# Fitting an antibody to a HIT family protein

The target is a HIT family protein from Flavobacteriaceae. Its site combines a phenylalanine-rich strand, neighbouring helices and loops bearing charged side chains.

Target sequence: MLQNCRRRQFFGFSNLNPNAKGHTLCIPKQEINKIFDINDDLYLGLMAFAKKIAIALEKSVPCKRIGMAVIGLEVPHAHVHLIPLNEMNEMRFENKVTLTPEEFLALVATIQGNL

Starting antibody Fv: VH: QVQLVQSGAEVKKPGSSVKVSCKASGGTSLNIIISWVRQAPGQGLEWMGWIDLLDGETNYAQKFQGRVIITADESSNTAYMELNSLKSEDTAVYYCAKEGHYYDYKNGDLIANVLDIWGQGTMVTVSS VL: DIVLTQTPLSLPVSLGDQASISCRSSQSLLSSSGKNYLHWYLQKPGQSPKLLIYKASNRFSGVPDRFSGSGSGTDFTLKISRVEAEDLGVYFCSQYNLDTPVTFGAGTKLELK

In silico complex, binder last:
Amino acid sequence: MLQNCRRRQFFGFSNLNPNAKGHTLCIPKQEINKIFDINDDLYLGLMAFAKKIAIALEKSVPCKRIGMAVIGLEVPHAHVHLIPLNEMNEMRFENKVTLTPEEFLALVATIQGNL
Amino acid sequence: QVQLVQSGAEVKKPGSSVKVSCKASGGTSLNIIISWVRQAPGQGLEWMGWIDLLDGETNYAQKFQGRVIITADESSNTAYMELNSLKSEDTAVYYCAKEGHYYDYKNGDLIANVLDIWGQGTMVTVSS
Amino acid sequence: DIVLTQTPLSLPVSLGDQASISCRSSQSLLSSSGKNYLHWYLQKPGQSPKLLIYKASNRFSGVPDRFSGSGSGTDFTLKISRVEAEDLGVYFCSQYNLDTPVTFGAGTKLELK
């Protein structure tokens, strides 16, 4: 039961074009375009994985909470956005911030340490 | 940019075992999935299995099931591959390689299901 | 397991030649999302494999535009428009299907005449 979710593996990684510091993407290894076309075991696994990442992210980045969104109009691979929020505008995808390569590496290490 | 650094060459006798390490550093990935691939001299590439460094979950190629043990040390971001009951035909270069996953903004695509970065390889020689 | 058959196994060239390498899969690599999970690697002498082309036709970061990949389903081609000395080595195709083990073609050695 839960083994099928594990066999389909999930990835979490920092968005290189972030809405806010710590904007993170979670994807299934299986490439399926629409989130709701994913079978139930994989869907539940993806949400559990995203929750695990979000808990670590909240410990790693000062924020009021972690926002979650699934959109997928531009990239044909189902993915979950996790965005540290202090303002509603951070859920607007025209709102971007810039991090240096060093800042990305430090952020990733901090999140990993809180997993 | 992720970097994979492997342990040094080993010379082993038949019937013994070998344990090769692969340390991952850098990159934007929160979880790193490492595959092990070997290449016998003058031969092609043969996938052995993978491990997710985040939780230690593994998957093994059927050919190696029961002889290979892939483990992880999460605190050091290091994968290990142990191959038991060595035979002369196990003489090969053993590579670790990571699963690629990142957003390709140029093409508007998420890259997954590919081995994008490879370690330098570890020569294992099995001889009497 | 999915078998990948590369042709030719050896490809002698002169610098500046066009080169073409074929990879045929025993099963379709076209996913339901319209993506072909066929990849190309170059292994230069004494080095580990390096990714060149992913998902049949996409150049990996830093790969020169003289490399191009094409094909779909079971038949795939890697082309080099003008071979340079740094392109010599062994080219492998590979498939990565979630439902089957990762497999590789036997390789094509690109070498000077």

H: and L: mark the binder's heavy- and light-chain residues, numbered sequentially along each chain, while target residues have no prefix. All structures and outcomes here are a model's predictions, plausible but untested by experiment. Each round edits the template, meaning the best design so far.

## The heavy-chain loops along the target strand

What do H:I33D in CDR-H1 and H:L54F and H:E57D in CDR-H2 do together? Predicted binding is essentially unchanged, so the starting design remains the template. H:D33 trades packing against Q9 and F11 for a salt bridge with K29. The larger H:F54 reaches R8 and K52 as well as L115, while H:D57 makes no lasting contact. The gains and losses may cancel.

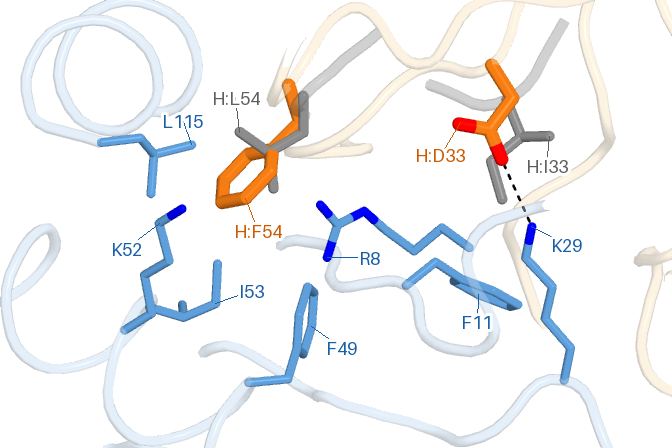
H:L54F and H:I33D are shown with R8, F11, K29 and L115, with old side chains gray, new ones orange and target residues blue. In every panel, a dashed line is a polar contact in that particular model; a bond that most other predictions lack is treated as absent in the text.

How does the design fare with H:N31R, H:H101K and L:Y96P? It ranks far worse, and the edits are dropped. In the template, H:N31 hydrogen-bonds to the backbone of F10 and G12, H:H101 rests against F11 and F13, and L:Y96 hydrogen-bonds to K29. The variant cannot be placed reliably. Positive charges may suit this aromatic strand poorly, or proline may distort CDR-L3.

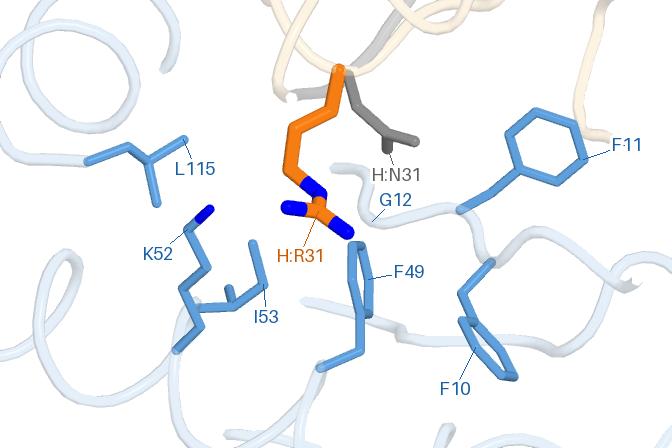
H:N31R is overlaid on the template's pose beside F10, F11 and G12.

What follows from H:S29Y, H:L30Q and H:W50Y? Predicted affinity is lower, and the template stays. In a shifted pose, H:Q30 keeps the backbone bond with G12 and adds a hydrogen bond to S14, but loses leucine's contacts with the helix residues I53 and V108. H:Y29 gains F13 and H:Y50 gains R7. A polar amide in a largely hydrophobic pocket is a plausible cause, though it is not tested alone.

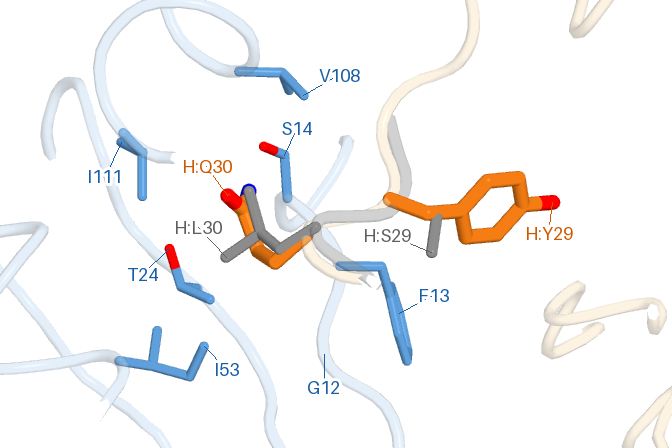
H:L30Q and H:S29Y appear with G12, F13, S14, I53 and V108.

Where do H:N31Y, H:Y105G and H:N113H leave the design? They are predicted to be tolerated, but are not adopted. The pose moves, H:Y31 gives up its predecessor's bonds to the strand, and H:G105 loses the tyrosine's hold on N15, L16 and N17. H:H113 bonds to the backbone of K29. Either that compensates, or the lost interactions are dispensable.

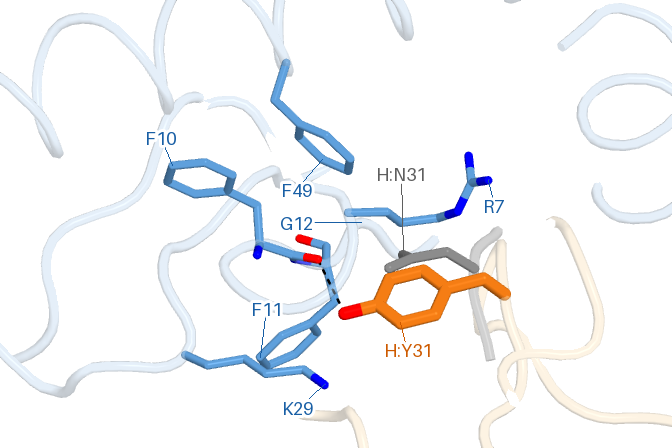
H:N31Y is drawn near F10, F11 and G12.

What about H:G26W, H:L30S and H:N113T? Predicted binding is sharply reduced, and the set is discarded. Previously, H:G26 grazes L105, H:N113 lies against K29, and H:L30 nestles among I53, V108 and I111. No dependable pose emerges for the variant. Serine is probably too small and polar to replace that leucine, although the other edits may contribute.

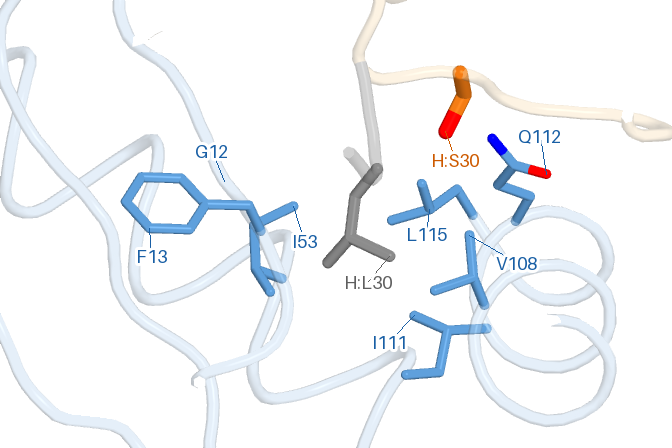
H:L30S is superimposed on the template's pose among G12, I53, V108 and I111.

## The charged loops and the helix pocket

How do H:S29W, H:N113W and L:L98E affect the ranking? It hardly moves, and the template is retained. H:W29 keeps the backbone hydrogen bond to Q112, which needs no particular side chain, and H:W113 still leans on K29. In CDR-L3, L:E98 exchanges packing against K29 and Q30 for a hydrogen bond to Q9.

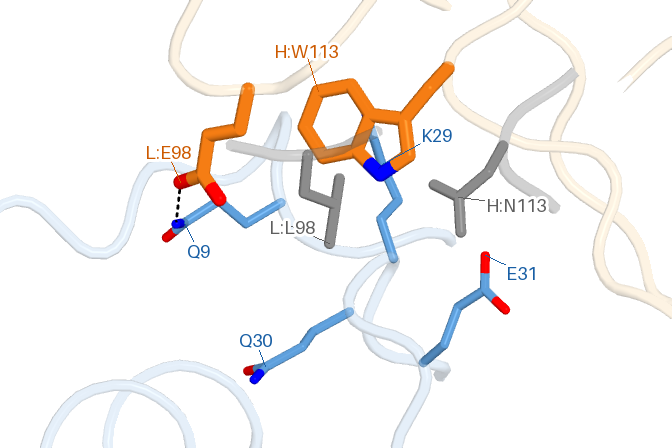
L:L98E and H:N113W are shown with Q9, K29, Q30 and E31.

What happens when CDR-H1 takes H:G26T and H:L30Y? Predicted affinity is about the same, so neither edit is kept. H:T26 meets V108 and A109. H:Y30 preserves leucine's hydrophobic contacts and adds hydrogen bonds to S14 and T24, suggesting room for a ring. Elsewhere, the salt bridge from L:K35 to E31 disappears, perhaps offsetting these gains.

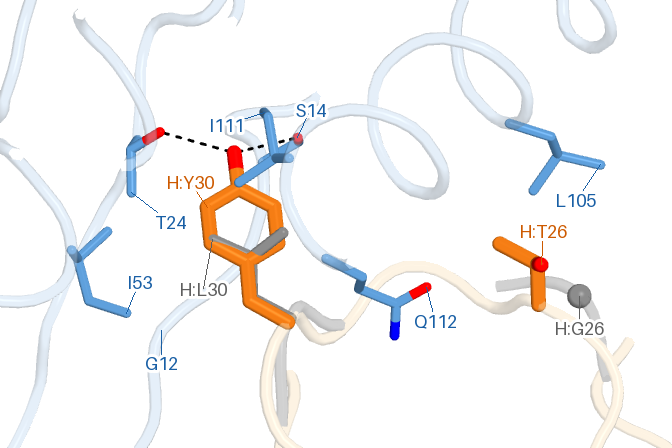
H:L30Y and H:G26T appear with S14, T24, I53, L105 and I111.

What comes of pairing H:I33D with H:H101D? The pair is predicted to be tolerated, with no change of template. H:D33 again swaps packing for a salt bridge with K29, while H:D101 stays against F11 but leaves F13. An aromatic side chain thus seems unnecessary at H:101.

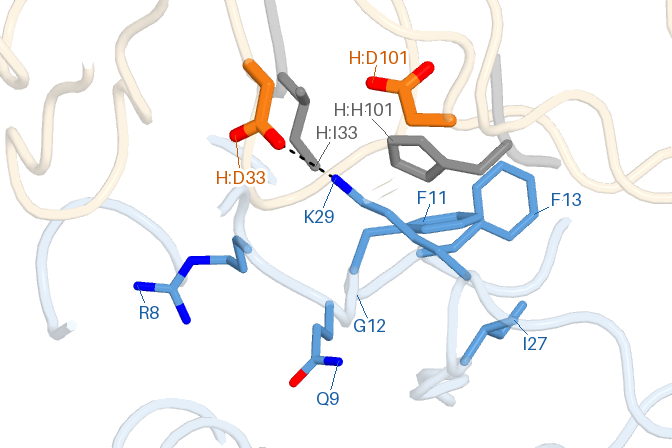
H:H101D and H:I33D are drawn with Q9, F11, F13 and K29.

How does the interface respond to H:D55Y, L:S33T and L:L98I? Predicted binding stays level, and the template stands. H:Y55 finds F49, L:T33 hydrogen-bonds to E31, and L:I98 touches K29 and Q30 just as leucine does. E31 loses both its salt bridge with L:K55 and its like-charged neighbour H:D109, changes that may balance.

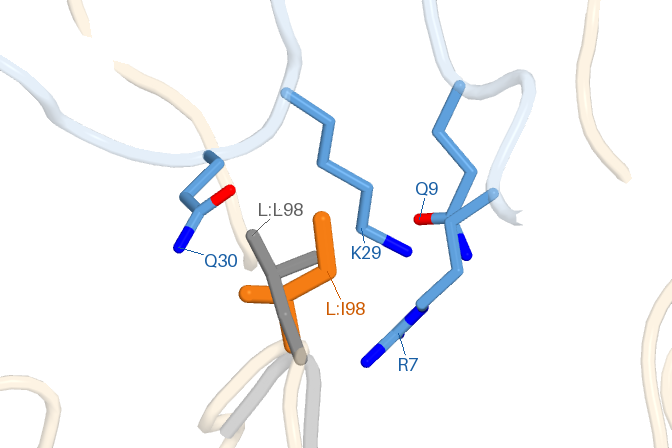
L:L98I is shown beside K29 and Q30.

What is the effect of H:L30F, H:I33D and H:Y105L? The variant ranks alongside the template and does not replace it. As the pose shifts, H:F30 occupies the hydrophobic pocket, H:D33 pairs with K29, and H:D52 and H:D55 form salt bridges with R8. H:L105, however, lets go of the loop from N15 to N17. Phenylalanine, like tyrosine, appears to be an acceptable substitute at H:30.

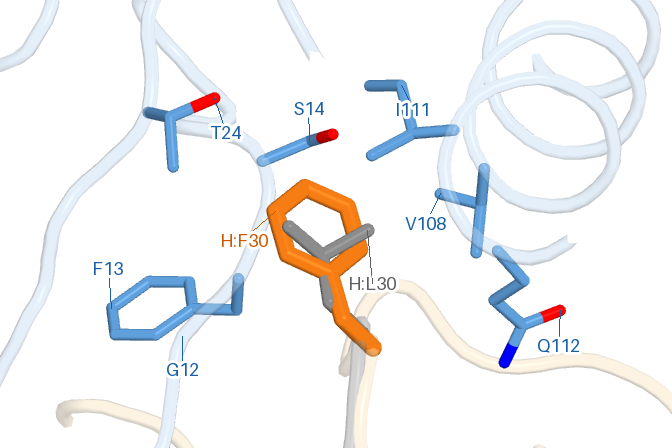
H:L30F appears among G12, F13, T24, V108 and I111.

## CDR-H3 and its neighbours

What do H:L110N and H:A112V bring to CDR-H3? Predicted binding is improved, and this design becomes the template. H:L110 lies against F13, V75 and H77; in the shifted pose, H:N110 keeps H77 and hydrogen-bonds to E31. H:V112 presses against E31 and H77, where alanine only brushes H77. An amide partner for the carboxylate and fuller packing may both help, but their effects cannot be separated.

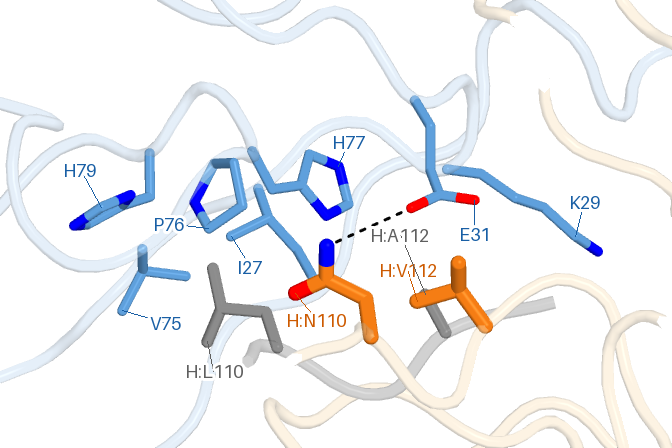
H:L110N and H:A112V are drawn with E31, V75 and H77.

On this template, how do H:H101F and L:L98D perform? They are predicted to be damaging and are left behind. The pose shifts, with H:F101 touching F11 and F13 as histidine does. L:D98 loses leucine's packing against R6, R7, K29 and Q30 and only skims C5 and R7. Since glutamate and isoleucine are tolerated here on the earlier template, aspartate's short, polar side chain may matter more than charge alone.

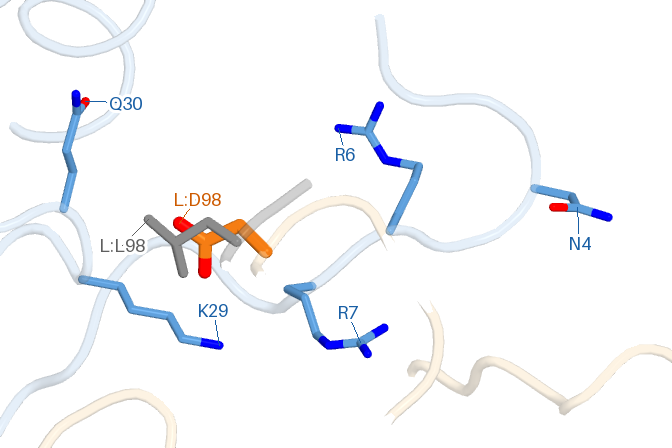
L:L98D is shown with R6, R7, K29 and Q30.

What results from H:I33E, H:D55E and H:H101N? Predicted affinity is higher, and all three edits enter the template. With another shift in pose, H:E33 exchanges contact with F11 for a salt bridge to K29. H:E55 pairs with R8, which the template's aspartate does not engage, and H:N101 keeps F11 but releases F13. Glutamate's longer reach may suit these basic residues. Yet aspartates form the same bridges in earlier rounds without a gain, so H:N101 or the altered CDR-H3 background could matter too.

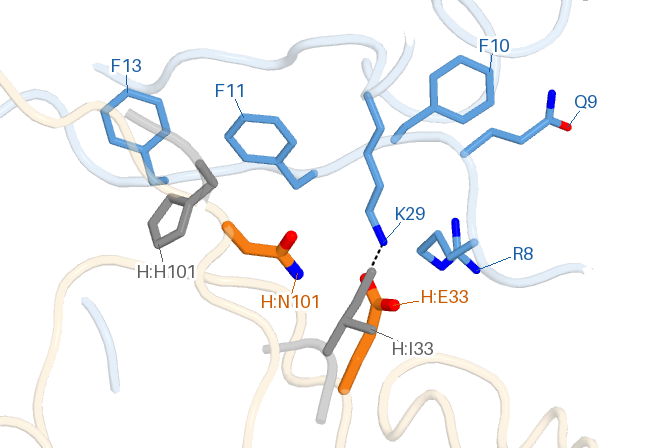
H:H101N and H:I33E appear with F11, F13 and K29.

How much difference do H:Y103W and L:T100D make? Predicted binding is unchanged, and so is the template. Tryptophan covers F13 and V75 as tyrosine does. L:D100 keeps a hydrogen bond to R7 through its backbone, and its new charge finds no salt bridge.

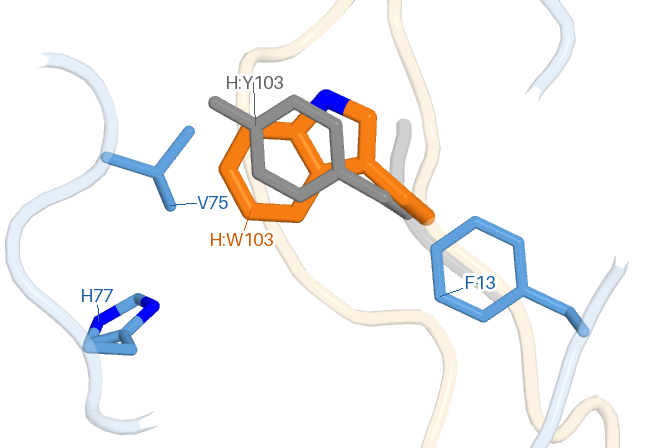
H:Y103W is drawn beside F13, V75 and H77.

What happens with H:Y102H, H:Y103V and L:S32A? The design ranks about the same, and the edits are not carried forward. H:H102 and H:V103 both stay against F13, although the smaller valine no longer reaches V75. L:A32 loses only a marginal contact with Q30. These positions appear to accept smaller side chains.

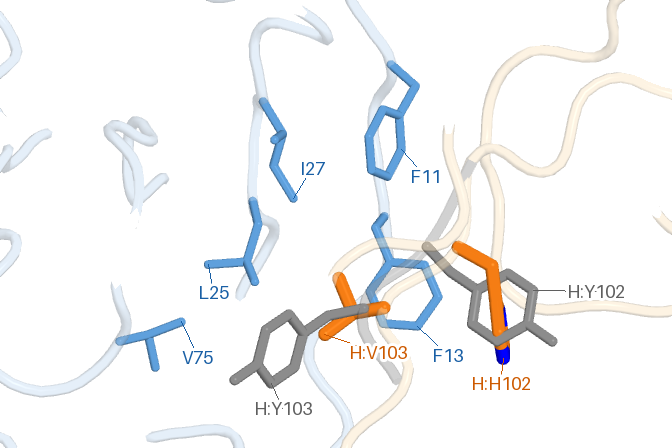
H:Y103V and H:Y102H are shown with F11, F13 and V75.

## What the target asks of a binder

The best design carries H:I33E, H:D55E, H:H101N, H:L110N and H:A112V. It ranks far better than the start, and its interface is predicted with moderate confidence.

Final sequence: VH: QVQLVQSGAEVKKPGSSVKVSCKASGGTSLNIEISWVRQAPGQGLEWMGWIDLLEGETNYAQKFQGRVIITADESSNTAYMELNSLKSEDTAVYYCAKEGNYYDYKNGDNIVNVLDIWGQGTMVTVSS VL: DIVLTQTPLSLPVSLGDQASISCRSSQSLLSSSGKNYLHWYLQKPGQSPKLLIYKASNRFSGVPDRFSGSGSGTDFTLKISRVEAEDLGVYFCSQYNLDTPVTFGAGTKLELK

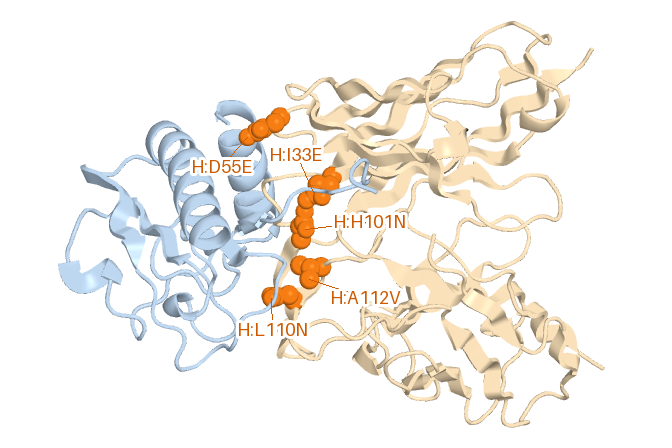
The whole final complex shows the target in pale blue, the binder in pale orange and side chains that differ from the start as orange spheres.

The predictions favor a CDR-H1 that pairs its backbone with the target strand, H:T28 with S14 and H:L30 with G12. Position H:30 seems to need a sizeable hydrophobic side chain facing V108 and I111, whether leucine, phenylalanine or tyrosine.

Around this anchor, they favor glutamates at H:33 and H:55 for K29 and R8, with asparagine at H:101 against F11. They also favor a hydrogen-bonding amide at H:110 for E31 and a compact hydrophobic residue at H:112, which ends up against F11 and K29. These preferences come from grouped edits, so none is established alone.

The modelled results argue against serine or glutamine at H:30, the pairing of H:H101F with L:L98D, and the combination of positive charges at H:31 and H:101 with proline at L:96. Extra bulk or an added contact often leaves predicted binding unchanged, so each gain needs weighing against what the rest of the interface gives up.